# A two-helix minibinder against a bacterial DNA methylase

The target is a bacterial DNA methylase, or possibly one domain of it. Its site spans a helical surface bearing aromatic and acidic side chains, together with neighboring loops.

Target sequence: MLKSKIKNKKIFSEDLGINLKSGKEEELFKWFLACLLFGKPIQQEVAKRTYFEFEKEKILSWEEILKAGWDRLVEILDRGHYVRYDFSTATKLLEISKELKQRYGSLGNLLRQSKNRKDLEAKLQEFKGIGPVTTKIFLRDLSKKTYV

Starting binder, 67 residues: QDELEDYEEILQELQEQLAEVEEEIEQEQDGGKKKKLKRYRRHLKKKIKRYKKLIKELKKRLRKLQQ

In silico complex, binder last:
């Protein structure tokens, strides 16, 4: 298998213009959204392009995701060429956004309610479709100040 | 060239998915499930149209470079 078809470069929040050091909820959710897109076996350039399509539309919060709805989310994903997983990802984004709203109100609240790293990982994985890999990547770029 | 090959593979895959969805729509009797399938069909048709256009544009570009 030619590795040139799948480029496995680590993507950091900085590569997407996300400033996690700001401590702002908006930046935290941007990184969360990005990690969800990179969690599929898809070319990193496609996931990166798709993230920037969400940024163009300013759909960068659970509130905006719920407001956009399934059809709009599919169209945004398709513009990024995220076409193999667009239907399932649109559904997942809506479900995660509803649960985040209902359970915690924000990612910041989820982090503040966590007792330690193990508890934080467990809370993140309560969301359907968020596994250990996505969780690890999301926490990789967070400073301990962000969640302590 | 690699980009053209990728798009043609995607187009074929989408066309196969559309055929499957159209067959499921014909056989499905539950109105709620049928409505969801028709929603999928609409998006699949949009994607197919987009990739046909992309492929056409790439082929046109490649012919220009060979002149």

The target's W70, D71, V74, E75, D78, D86 and F87 lie in helices, while H81, V83 and R84 lie in a loop. Every structure and binding effect described here is predicted by computation, not measured.

Each design adds substitutions to the incumbent, the best binder so far, and they are kept only if that design takes its place. Substituted residues always belong to the binder.

## The V83–R84 loop and the aromatic patch

The first design makes I10S in helix 1, where isoleucine grazes the target's V83 and R84. Computed binding drops sharply, and no reliable binding mode emerges. Small, polar serine probably gives up nonpolar bulk that supports this edge of the interface.

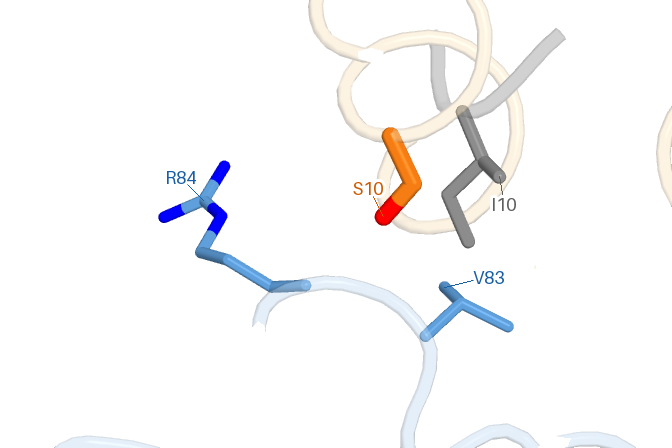
I10S beside the target's V83 and R84, with the old side chain gray, the new one orange and target residues blue. These views use one predicted model apiece and draw its polar contacts as dashes; some don't hold up in repeat predictions, and the text doesn't count them.

Next come H43F and R50G in helix 2. H43 rests against the target's W70, D71, V74 and F87 and hydrogen-bonds to D71, while R50 hydrogen-bonds to the target's D78 backbone. The calculation strongly disfavors the pair and cannot place the binder with confidence. Neither new side chain can make those hydrogen bonds, and glycine may also loosen the helix, so either substitution could be responsible.

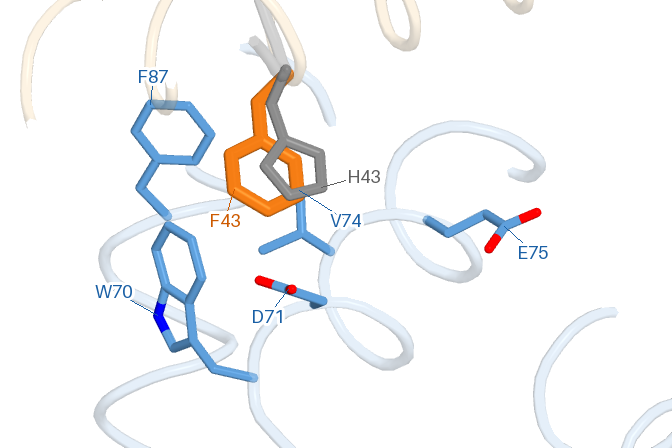
H43F with the target's W70, D71, V74, E75 and F87.

L14G changes a helix 1 leucine that has no persistent contact with the target. It is predicted to diminish binding greatly. G14 makes no lasting contact either, but the binder's K47 stops packing on the target's D78, and its E9 gains a salt bridge to R84. Glycine's flexibility may unsettle the helices that present those residues.

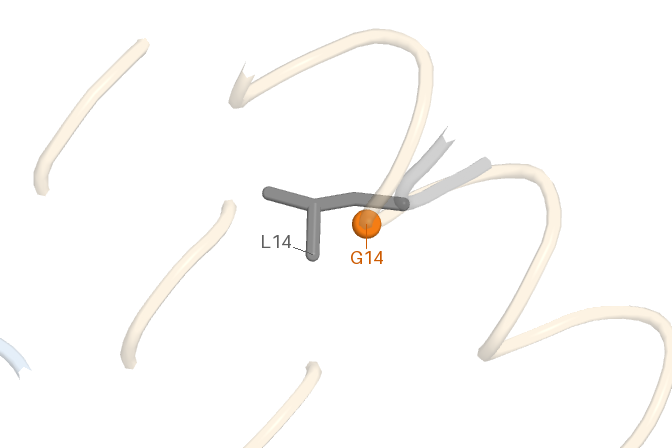
L14G, with no target residue near enough to be drawn.

E13R and L44V alter both helices: E13 forms a salt bridge with the target's R84, and L44 packs against F87. Computed binding falls steeply, leaving the binder's placement uncertain. Arginine sets a positive charge opposite R84, and valine may be too short to cover F87, but their effects cannot be separated.

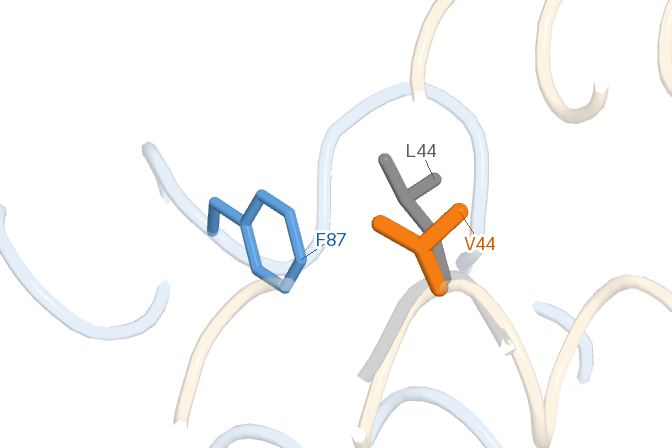
L44V next to the target's F87.

## Around H81 and along helix 2

Y7H and E13P both fall in helix 1, replacing the tyrosine that leans on the target's H81 and the glutamate paired with R84. This design is heavily disfavored by the calculation and yields no trustworthy complex. Proline removes the charge and tends to break helices, which could mask whatever histidine does at position 7.

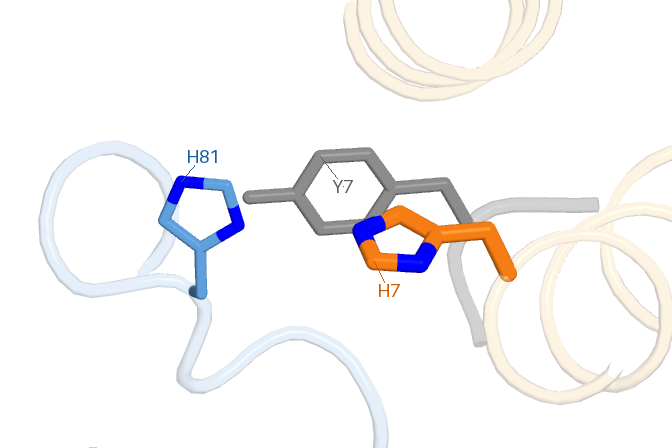
Y7H next to the target's H81.

L54K changes a helix 2 leucine that only brushes the target's H81. Predicted binding goes down by a wide margin. K54 does pack on H81, so the contacts do not explain the loss. Leucine may instead be helping to hold the binder's helices together.

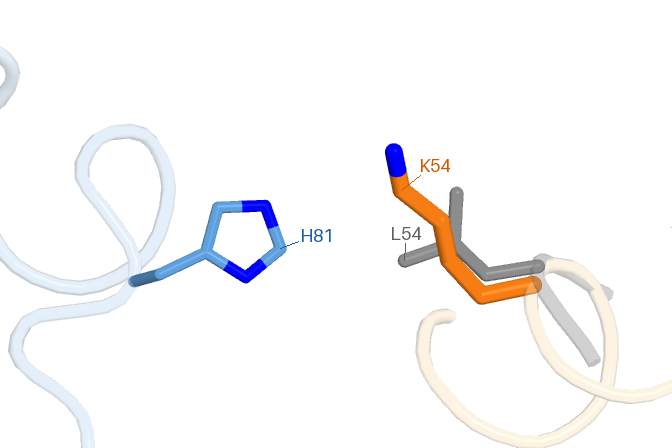
L54K beside the target's H81.

The next design combines Y40E and K47R. Y40 lies against the target's W70 and F87. K47 packs on D78 and V83, hydrogen-bonds to the V83 backbone and forms a salt bridge with D86. Together the substitutions are predicted to diminish binding severely, and no dependable binding mode is found. Arginine keeps the charge, but its broad tip may fit poorly where lysine sits; this design cannot distinguish that from the change at position 40.

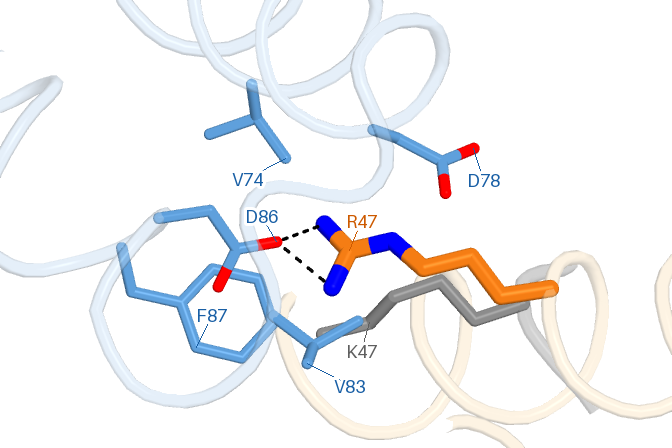
K47R among the target's V74, D78, V83, D86 and F87.

Y51L removes a helix 2 tyrosine that hydrogen-bonds to the target's H81 and packs on both H81 and V83. The calculation strongly disfavors it and leaves the complex unresolved. Leucine offers neither a hydroxyl nor a flat ring, suggesting that nonpolar character alone is insufficient against this loop.

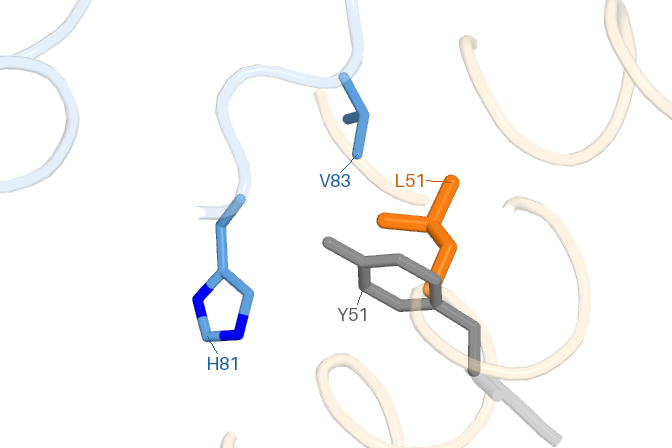
Y51L with the target's H81 and V83.

I10F revisits the isoleucine that lightly touches the target's V83 and R84. Computed binding goes far down. F10 packs on both residues, so added contact is no guarantee of improvement. Taken with I10S, this suggests that position 10 needs a moderate size, with a ring perhaps crowding its neighbors.

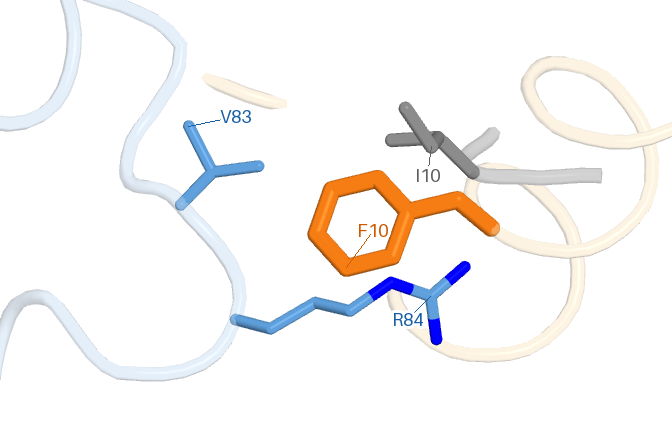
I10F beside the target's V83 and R84.

## The charged rim

E13R now accompanies K46R, changing the binder's salt-bridge partners for the target's R84 and E75, respectively. The predicted loss of binding is large, with no credible placement. K46R preserves charge while E13R reverses it, making repulsion from R84 the likelier cause, although E13R is never tested alone.

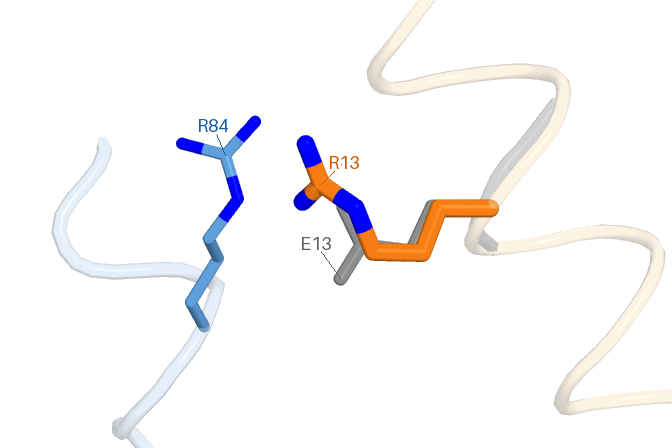
E13R near the target's R84, with the variant laid onto the earlier design's pose.

R39V and H43L act on neighboring turns of helix 2. R39 packs on the target's W70 and D71 and forms a salt bridge with D71, which also hydrogen-bonds to H43. The pair is strongly disfavored by the calculation, and the binder finds no well-defined position. Taking away both polar partners plausibly leaves D71 facing nonpolar groups that cannot satisfy its charge.

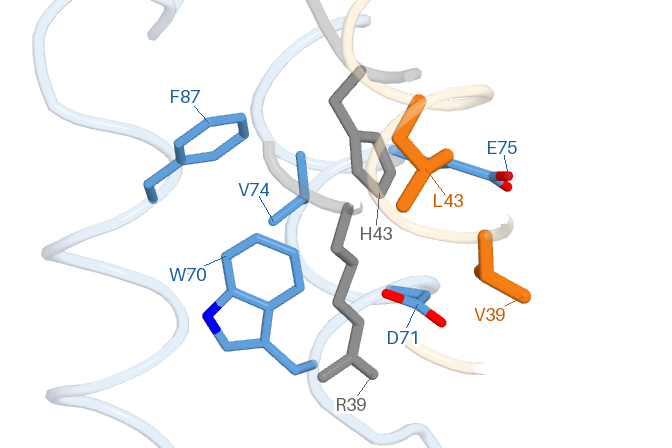
H43L and R39V with the target's W70, D71, V74, E75 and F87.

D6N changes a helix 1 aspartate that skims the target's Q43, while R39W replaces the arginine lying on W70 and D71. Computed binding plunges, and the arrangement of the complex is uncertain. Tryptophan cannot retain the D71 salt bridge, though a cost from D6N remains possible. The starting binder is still the incumbent.

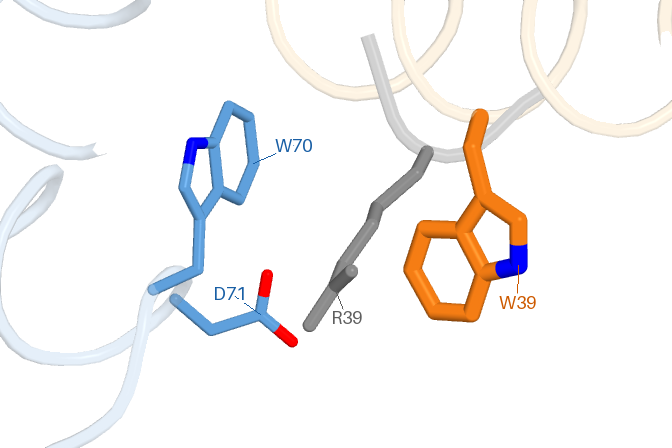
R39W beside the target's W70 and D71.

## F87 and the adjoining face of helix 1

L44I swaps the leucine packed on the target's F87 for its isomer. The substitution is predicted to boost binding, and this design becomes the incumbent. I44 still packs on F87, so the gain brings no new partner. Isoleucine branches closer to the backbone and may fit the ring better, while keeping a carbon that valine lacks.

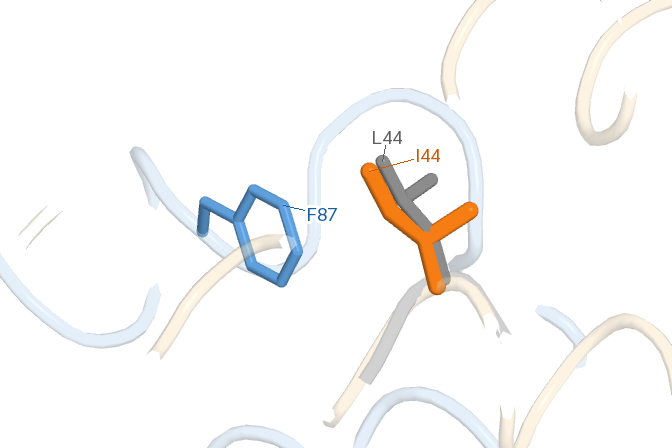
L44I next to the target's F87.

With I44 in place, E13M and H43L replace the salt-bridge partner of the target's R84 and the histidine bonded to D71. Computed binding goes down sharply against the new incumbent. M13 packs on R84 without pairing with its charge, and L43 keeps W70 and F87 but loses D71 and V74. The binder's K46 also loses its bridge to E75. Nonpolar packing seems a poor exchange for these polar interactions.

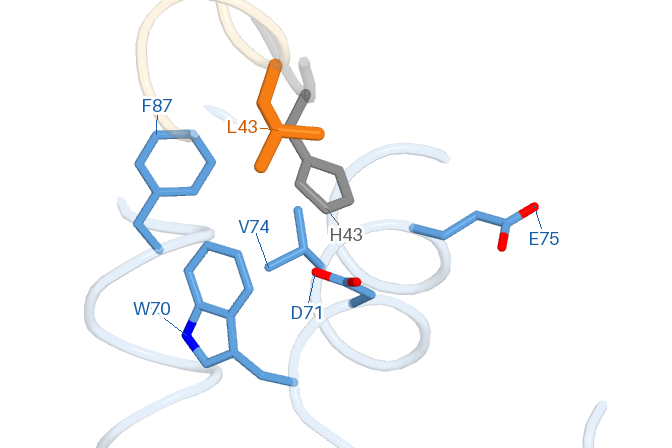
H43L with the target's W70, D71, V74, E75 and F87.

L14Q and Y40E are also made on the I44 design, changing a leucine with no lasting target contact and the tyrosine on the target's W70 and F87. The calculation favors the pair, and both are carried forward in the new incumbent. Q14 just reaches the target's V83, E40 still packs on W70 and F87, and the binder's R50 regains its hydrogen bond to the D78 backbone.

Neither substitution can take the credit alone. Glutamine supports a helix better than glycine, and glutamate's methylene groups can lie against aromatic rings. The earlier loss with Y40E and K47R now points toward K47R, although the background sequence differs.

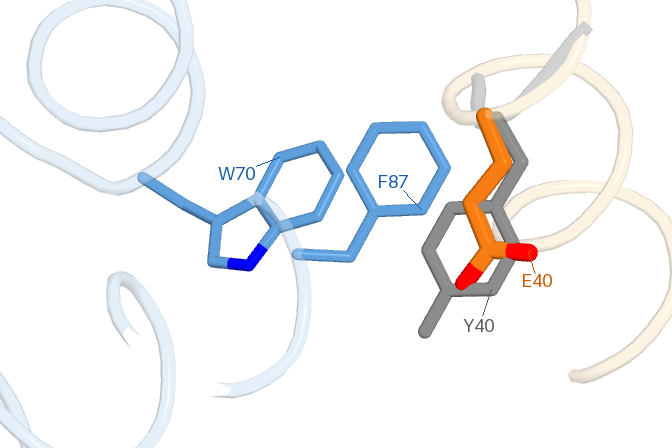
Y40E beside the target's W70 and F87.

E5K and Y7L alter helix 1, where E5 has no sustained target contact and Y7 rests on the target's H81. Predicted binding goes down, so the incumbent stays. Neither new residue holds a contact, and the binder's I10 stops packing on V83. The tyrosine ring may help seat this end of the helix, though the charge reversal could also contribute.

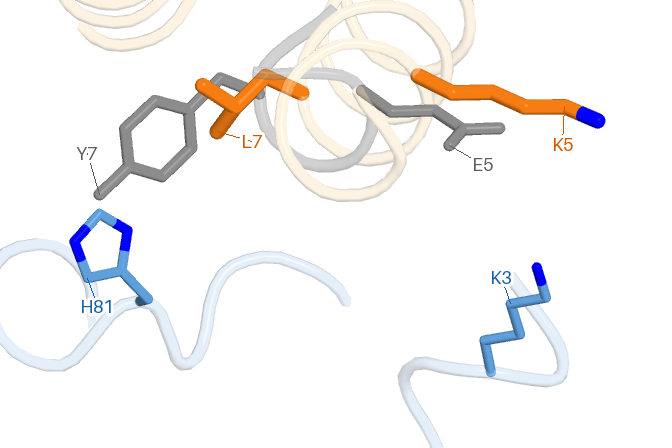
Y7L and E5K with the target's K3 and H81.

## The whole interface

The best design carries L14Q, Y40E and L44I. Its predicted binding is far better than the starting binder's, and its interface is modelled with confidence.

Final sequence: QDELEDYEEILQEQQEQLAEVEEEIEQEQDGGKKKKLKRERRHIKKKIKRYKKLIKELKKRLRKLQQ

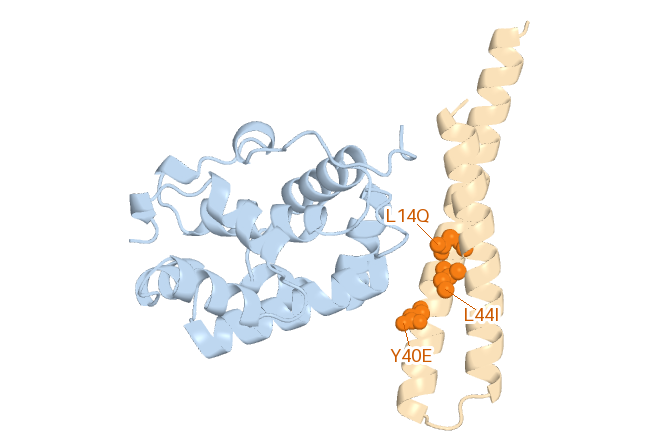
The final complex, with the target pale blue, the binder pale orange and side chains that differ from the start as orange spheres.

Along helix 2, the predictions favor isoleucine at position 44 against the target's F87 and tyrosine at 51 against H81 and V83. They favor designs retaining H43 between D71 and the aromatic patch, and basic side chains facing the target's acids: R39 and R42 at D71, K46 at E75, K47 at D86 and R50 at the D78 backbone. Support for these polar residues comes from contacts and paired substitutions only. Position 40 need not be aromatic, since glutamate is favored alongside Q14.

On helix 1, the predictions favor tyrosine at 7 against the target's H81, a medium-sized aliphatic residue at 10 against V83 and an acid at 13 opposite R84. They argue against glycine or proline within the helices, serine or phenylalanine at 10, lysine at 54, and designs that trade the polar partners of D71 and R84 for nonpolar bulk.